# A nanobody interface with a DUF211 domain-containing protein

The starting design was a 123-residue nanobody (VHH) directed at a DUF211 domain-containing protein from unclassified Candidatus Bathyarchaeota.

Target sequence: MVKKGIRHIVLDVLKPHQPGLPEFAEYICELKEVNRADVSLIEMDERTDSLKVVIDGNSVNFENLKEHISKIGAVIHSVDQVIVEEYPSRQQ

Starting design: QVQLQESGGGLVQAGGSLRLSCAASGQTDSIDAMGWFRQAPGKEREFVALIYLERGSTYYADSVQGRFTISRDNAETTVYLQMNSLKPEDTAVYYCAAEADDDYGRSALFQYWGQGTQVTVSS

Predicted structure:
């Protein structure tokens, strides 16, 4: 069975100052479908960090990702790029 | 089908310590993560700490980093929040929360919540 899913997604995320960038990247990778999280600080104000978040994975579910990020108080401000690929569903 | 029971709240002077406990019962084998949230009067509920039970990974809010420690009992589905160096701004109702994986192994929002325990820090 061939499965289509998000392989690559770029997000603009607003998060509290904690967890910091290393911990936040690790937190994103707690999702089993995420293979890589590249997190860059764009702007910092008194209460929030604005981040560019680049996620690579196998068949990433956007609603699941959004819920995961929201658990610790971060929000997705925008989705800036999405790449969807076709996969054999049982290979990875 | 998960029930959460908090304990350990109370009144403490600034600089002091408290330890909160949260015991989970019911279908606890499905619990992926447990955590603590708090709500002060007139404010929205905010994240405090989270632990992923299998990996042991922990995450903390900025306001509590270095002062609070979340941990678990390996033998039981119980998590603890050790709160040190307490400040008056830590005064809130503290809620234990748990999330379970769905039928497809994906994380969901915290589905289960305790009733809350009051922590009051006097100056």
């Amino acid at each position: 069975m061939v499965k289509k899913g998000i392989r690559h997604i770029v997000l603009d995320v607003l998060k509290p100052h904690q967890p910091g960038l290393p911990e936040f990247a690790e937190y994103i990778c707690e999702l089993k479908e995420v293979n890589r999280a590249d997190v860059s600080l764009i702007e910092m104000d008194e209460r929030t960090d604005s981040l560019k978040v680049v996620i690579d994975g196998n068949s990433v579910n956007f609603e699941n990702l959004k819920e995961h990020i929201s658990k610790i108080g971060a929000v997705i401000h925008s989705v800036d790029q999405v790449i969807v690929e076709e996969y054999p569903s049982r290979q990875q | 089908q998960v029930q959460l029971q908090e304990s350990g709240g109370g009144l403490v002077q600034a600089g002091g310590s408290l330890r909160l406990s949260c015991a989970a019962s019911g279908q606890t084998d499905s619990i992926d993560a447990m955590g603590w949230f708090r709500q002060a009067p007139g404010k929205e509920r905010e994240f405090v700490a989270l632990i992923y039970l299998e990996r042991g990974s922990t995450y903390y809010a900025d306001s509590v980093q270095g002062r609070f420690t979340i941990s678990r009992d390996n033998a039981e589905t119980t998590v603890y929040l050790q709160m040190n160096s307490l400040k008056p701004e830590d005064t809130a109702v503290y809620y234990c929360a748990a999330e379970a994986d769905d039928d497809y192994g994906r994380s969901a929002l915290f589905q289960y919540w305790g009733q809350g325990t009051q922590v009051t820090v006097s100056s």

All structures and changes in binding described here were computed, and none was measured. Numbering is sequential along each chain and follows no antibody scheme.

The nanobody sat across two helical stretches of the target. Its CDR2 gathered around target E30: R55 formed a salt bridge, S57 and Y59 made hydrogen bonds, and Y52 and Y59 lay against both E30 and Y27. In CDR3, E99 paired with target K71, while L109 and F110 rested on E67 and K71, respectively. From the framework, F47 met target I72, and D62 and Q65 met Q18.

## The CDR3 and CDR1 loops

A108W enlarged a CDR3 alanine that grazed target E67 and K71. The mutant was predicted to perform worse than the starting design. No reliable pose emerged, perhaps because the indole ring did not fit so close to the helix.

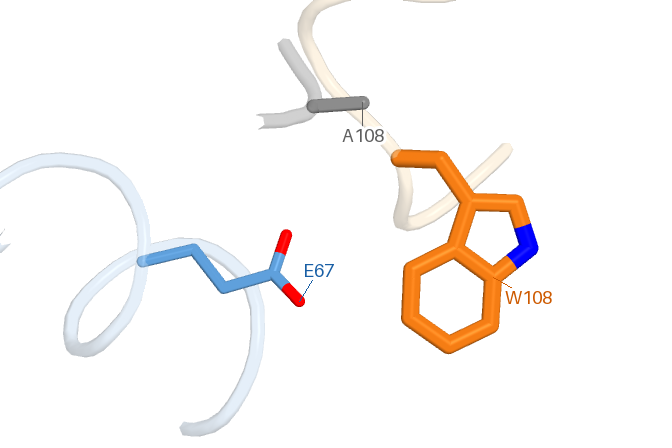
A108W beside target E67, with the old side chain gray, the new one orange and the target blue. Each close-up shows one of several predicted models, with close polar atoms joined by dashes; some don't hold up in repeat predictions, and the text doesn't count them.

L109V shortened the leucine resting on target E67. This mutant was predicted to bind more strongly than the starting design and became the current lead. V109 only brushed E67, but binder A108 now packed against target N64, suggesting that the smaller side chain let the loop settle differently.

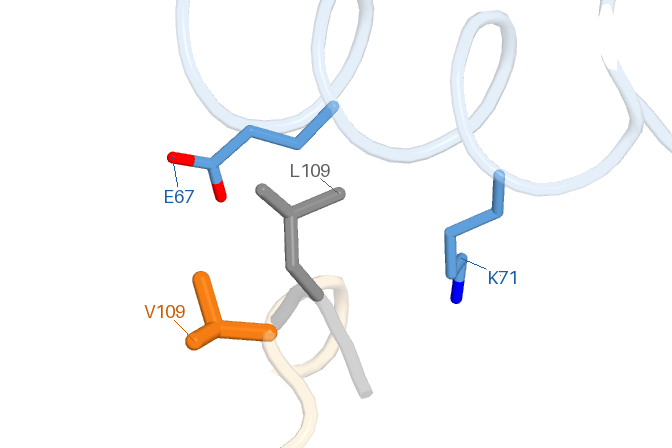
L109V with target E67 and K71.

D29S removed a charge from a CDR1 position with no stable target contact. The predicted result was essentially no change, and the lead was kept. Serine also stayed clear of the target, consistent with a position outside the interface.

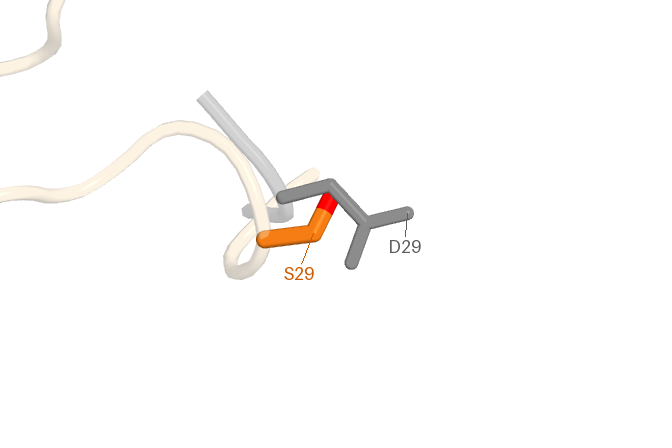
D29S, with no target residue near enough to be drawn.

## Around target E30, N64 and K71

R55I/G105A/F110Y altered the arginine paired with target E30, a CDR3 glycine without steady contact, and the phenylalanine on target K71. The mutant was predicted to be a much weaker binder than the current lead. It had no dependable pose. Isoleucine cannot form a salt bridge, a plausible cause, although the mutations were not separated.

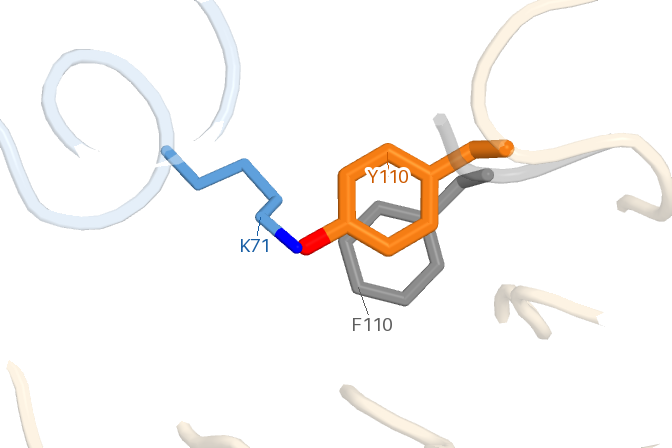
F110Y near target K71, with the mutant overlaid on the earlier pose.

R106P/A108G/F110L changed three CDR3 residues. R106 had grazed target N64, A108 had packed on N64 and H68 with a backbone hydrogen bond to K71, and F110 had rested on K71. The mutant was modelled as a far stronger binder and became the lead. P106 lightly touched target E33 and N64, G108 kept the backbone bond, and L110 still packed on K71. Binder S107 gained a backbone hydrogen bond to N64. Proline and glycine may have reshaped the loop favorably, but no single mutation could be credited.

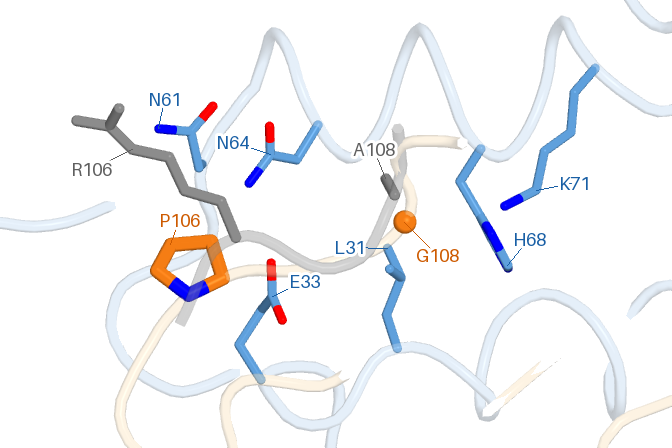
A108G and R106P among target L31, E33, N61, N64, H68 and K71.

L110F/Q111N restored phenylalanine in place of the leucine on target K71 and shortened a neighbor with no lasting contact. The pair was predicted to be highly detrimental to binding. F110 still packed on K71, binder D32 gained a salt bridge to target K32, and binder D62 bonded to the backbone of target Q18. These contacts did not explain the loss.

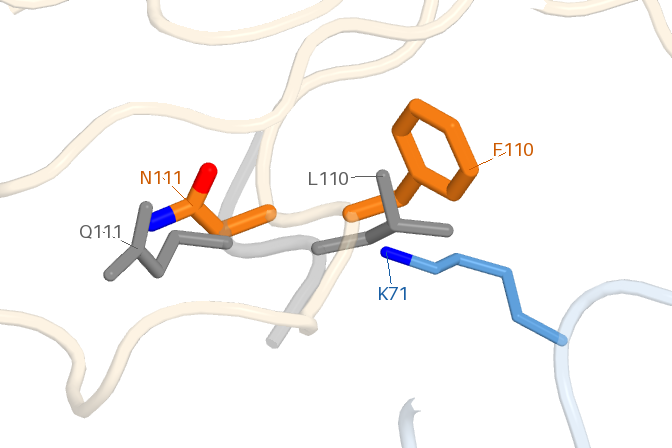
L110F and Q111N near target K71.

Y52F/V109F/L110F placed phenylalanine at positions that packed on target Y27 and E30, on E67, and on K71, respectively. The mutant was predicted to perform far worse than the current lead. All of that packing persisted, leaving the cause unclear. L110F was shared with the previous mutant, so its ring may have suited the altered CDR3 poorly.

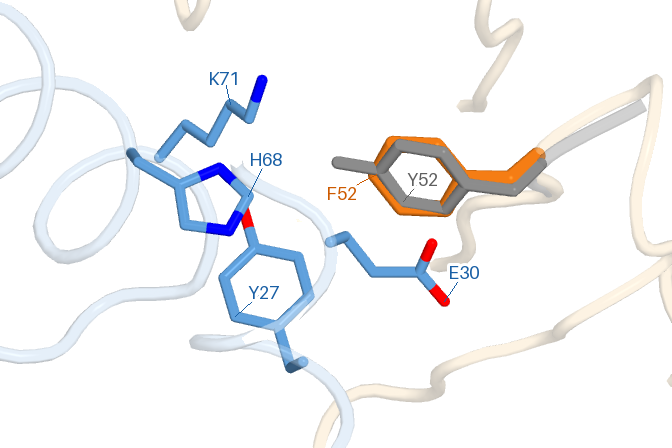
Y52F with target Y27, E30, H68 and K71.

Y52D/P106D/S107N replaced the tyrosine on target Y27 and E30, the proline grazing E33 and N64, and the serine whose backbone bonded to N64. This mutant was expected to bind much more weakly than the lead. It could not be placed with confidence. The two new aspartates may have been repelled by target E30 and E33, and the ring at position 52 was also gone.

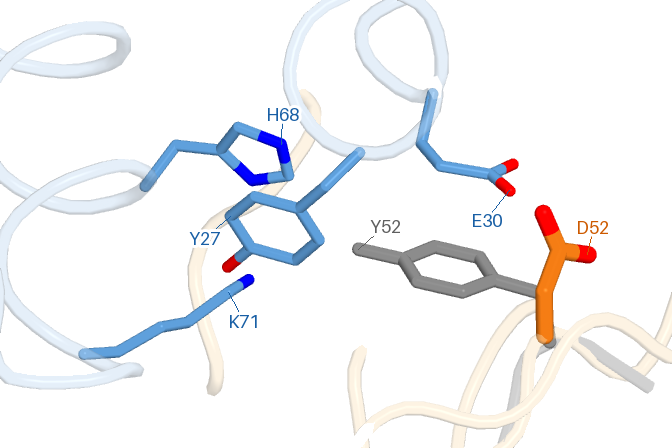
Y52D near target Y27, E30, H68 and K71, with the mutant overlaid on the earlier pose.

D32K/P106Q reversed the charge of a CDR1 residue lacking steady contact and replaced the proline near target E33 and N64. The prediction was a gain in binding, and this mutant became the lead. Binder K32 donated a hydrogen bond to the backbone of target E30, while Q106 only brushed N64. Binder Y52 gained a hydrogen bond to target K71, and Y59 added packing on target E23. Lysine plausibly suited this acidic region, though its effect was not isolated.

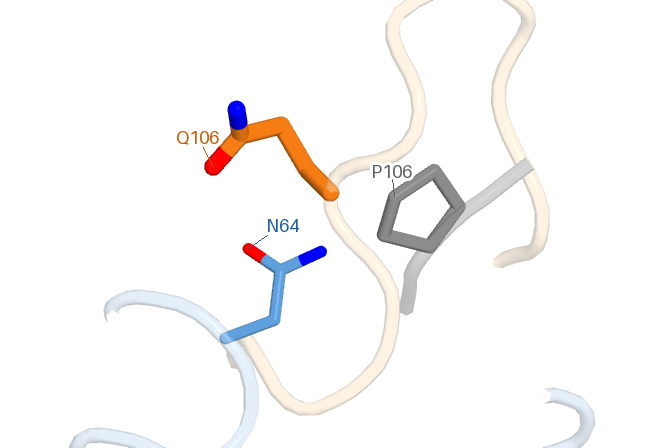
P106Q beside target N64, with the previous binder overlaid on the new pose.

## CDR2 and its CDR3 partners

S57R/L110H changed the serine hydrogen-bonded to target E30 and the leucine on K71. Relative to the current lead, the mutant was predicted to be the weaker binder. R57 formed a salt bridge with E30 and packed on E26, but H110 made no stable contact. Binder F37 and E99 gained packing on target K71, and D101 on target K32. However, binder F47 and Y52 lost their contacts with K71, and L50 left target Y27. The new salt bridge apparently did not offset this rearrangement.

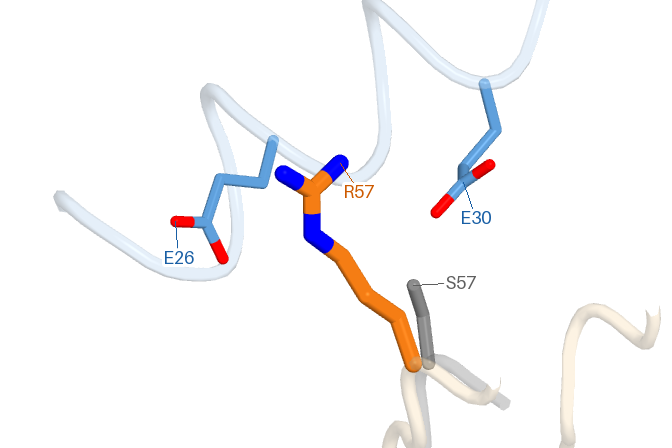
S57R with target E26 and E30.

L50F/G105E enlarged the CDR2 leucine on target Y27 and the glycine whose backbone now bonded to target N64. The mutant was modelled as a weaker binder than the lead. E105 kept the backbone bond, but F50 left Y27 and only grazed K71. Binder F37 gained packing on K71, while Y52 lost its hydrogen bond there. The ring may have fitted the leucine's space poorly.

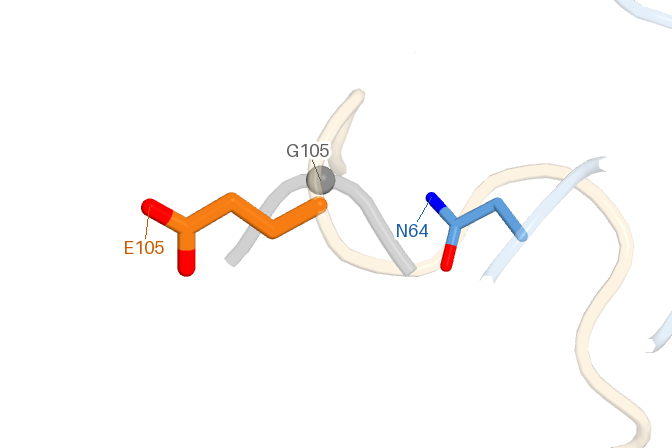
G105E beside target N64.

Y52F, now alone, removed the hydroxyl from the tyrosine that packed on target Y27 and E30 and bonded to K71. It was predicted to be about neutral for binding, and the lead was retained. F52 preserved the packing, although the hydrogen bond and the contact of binder F47 with K71 disappeared. The hydroxyl thus seemed dispensable in this background.

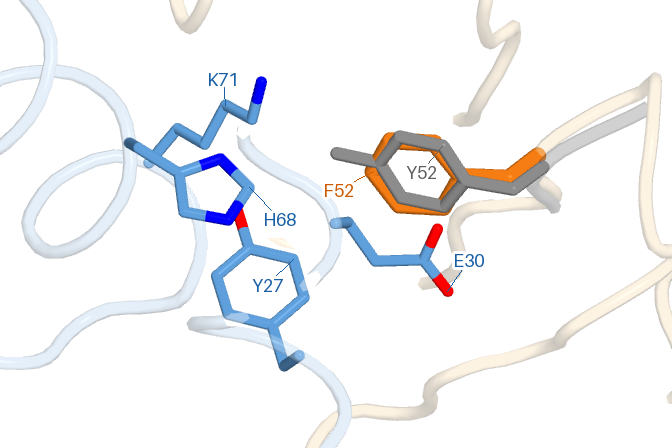
Y52F amid target Y27, E30, H68 and K71.

R55W/S107L put bulky, uncharged residues in place of the arginine paired with target E30 and the serine bonded through its backbone to N64. The mutant was predicted to perform far worse than the current lead. No credible pose was found. Loss of the salt bridge, crowding at position 107, or both could have been responsible.

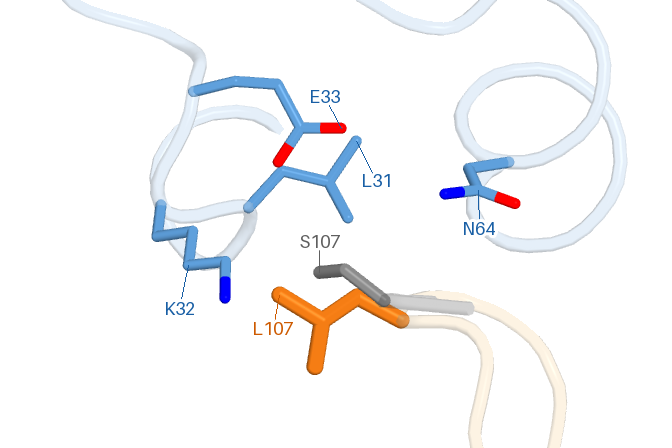
S107L near target L31, K32, E33 and N64, with the mutant overlaid on the earlier pose.

Y52W/Y59Q/S107V altered both CDR2 tyrosines on target Y27 and E30, along with the serine at target N64. Y52 had also bonded to K71, while Y59 had packed on E23 and bonded to E30. This mutant was expected to bind much more weakly than the lead. Its pose was uncertain. Enlarging one ring while removing the other may have spoiled the fit around Y27, and valine may also have disturbed CDR3.

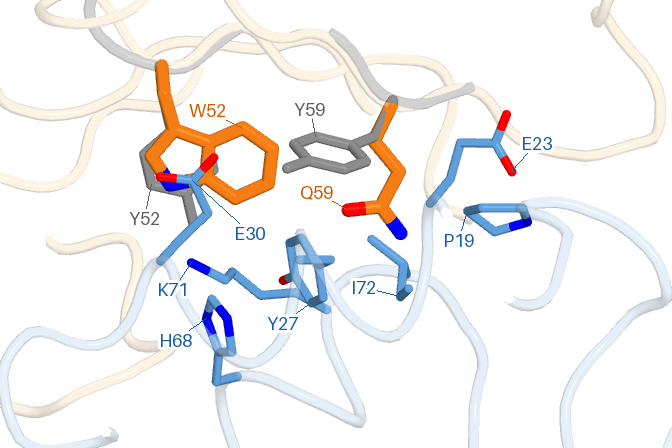
Y59Q and Y52W near target E23, Y27, E30 and K71, with the mutant overlaid on the earlier pose.

Y59N changed only the tyrosine that spanned target E23, Y27 and E30 and hydrogen-bonded to E30. The prediction was a large loss of binding. No reliable pose remained. Asparagine can form hydrogen bonds, but it probably lacked the reach and broad aromatic face needed to cover this helix.

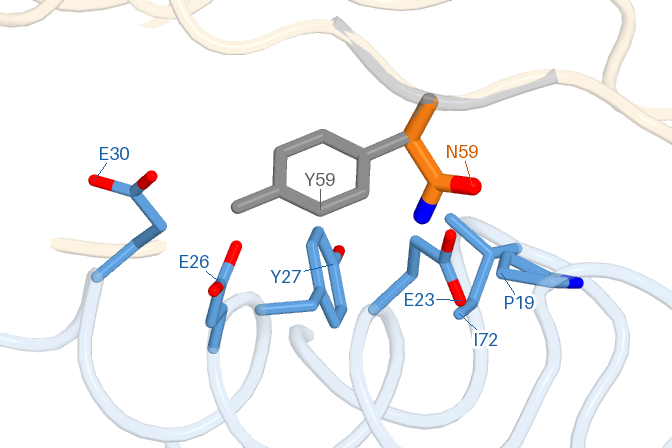
Y59N near target E23, Y27, E30 and I72, with the mutant overlaid on the earlier pose.

L50F/Y52F combined mutations at the leucine on target Y27 and the tyrosine contacting Y27, E30 and K71. The mutant was predicted to be much weaker in binding than the current lead. F52 kept its packing, but F50 had no steady contact. Binder G108 lost its backbone bond to target K71, and Q65 left target Q18. Binder F37 gained packing on K71, and S107 bonded to the backbone of target K32. Since Y52F alone was neutral, the loss pointed to L50F, by itself or in combination.

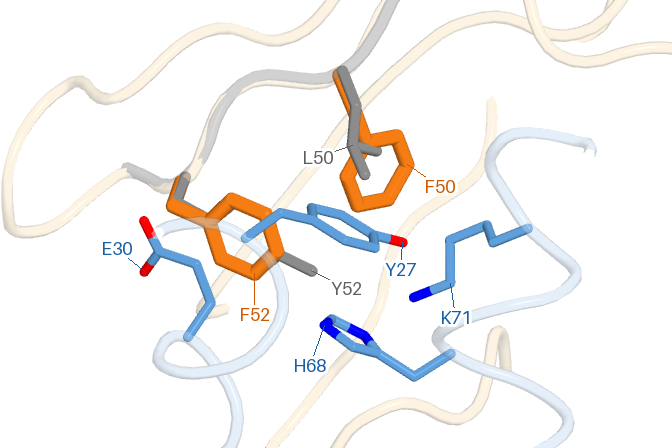
Y52F and L50F with target Y27, E30, H68 and K71.

R55K/Y59K substituted lysine for the arginine paired with target E30 and the tyrosine across E23, Y27 and E30. The mutant was modelled as a far weaker binder than the lead. It yielded no trustworthy pose, despite offering positive charges to an acidic helix. As with Y59N, losing the tyrosine may have been enough, so the effect of R55K remained unresolved.

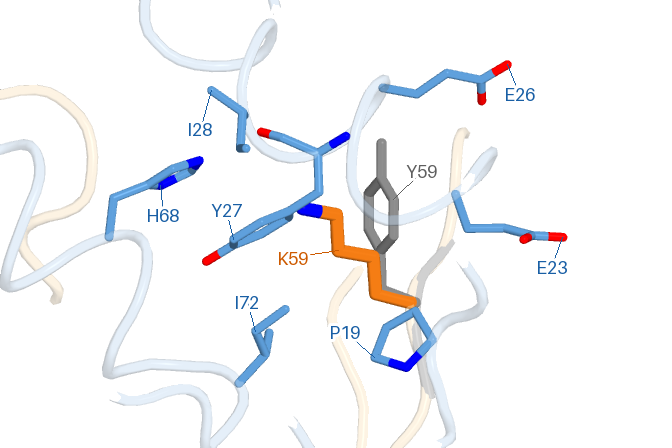
Y59K near target E23, E26, Y27 and I72, with the mutant overlaid on the earlier pose.

## The whole interface

The best design carried D32K/R106Q/A108G/L109V/F110L. It had a confidently modelled interface and was predicted to bind far better than the starting design.

Final design: QVQLQESGGGLVQAGGSLRLSCAASGQTDSIKAMGWFRQAPGKEREFVALIYLERGSTYYADSVQGRFTISRDNAETTVYLQMNSLKPEDTAVYYCAAEADDDYGQSGVLQYWGQGTQVTVSS

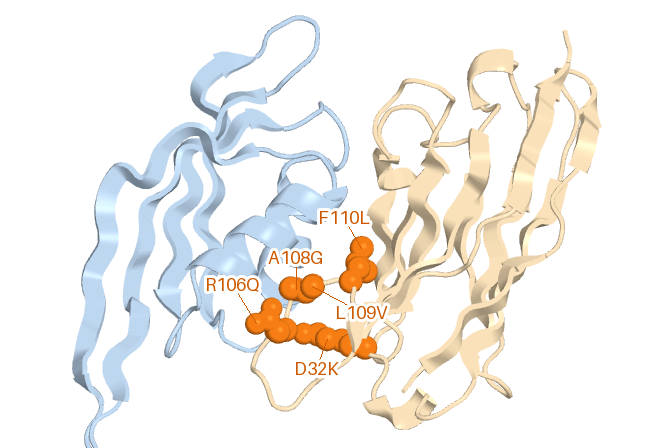
The final complex, with the target pale blue, the binder pale orange and the side chains that differ from the start as orange spheres.

On the helix bearing target Y27 and E30, the predictions favored tyrosine at binder position 59, leucine at 50, and tyrosine or phenylalanine at 52. They also favored keeping R55 and S57 as partners for E30, with binder K32 reaching its backbone, although these residues were changed only in combinations.

At target N64, E67 and K71, the predictions favored a CDR3 with modest side chains. Binder G105, S107 and G108 supplied backbone hydrogen bonds, V109 and L110 provided aliphatic packing, and E99 paired with K71. Framework F47, D62 and Q65 completed the interface but were never varied.

The predictions argued against replacing Y59 or placing tryptophan at 108. With less certainty, they disfavored phenylalanine at 50, aromatic residues at 109 and 110, loss of the charge at 55, and new acidic residues facing target E30 and E33. Additional contacts alone did not ensure better predicted binding.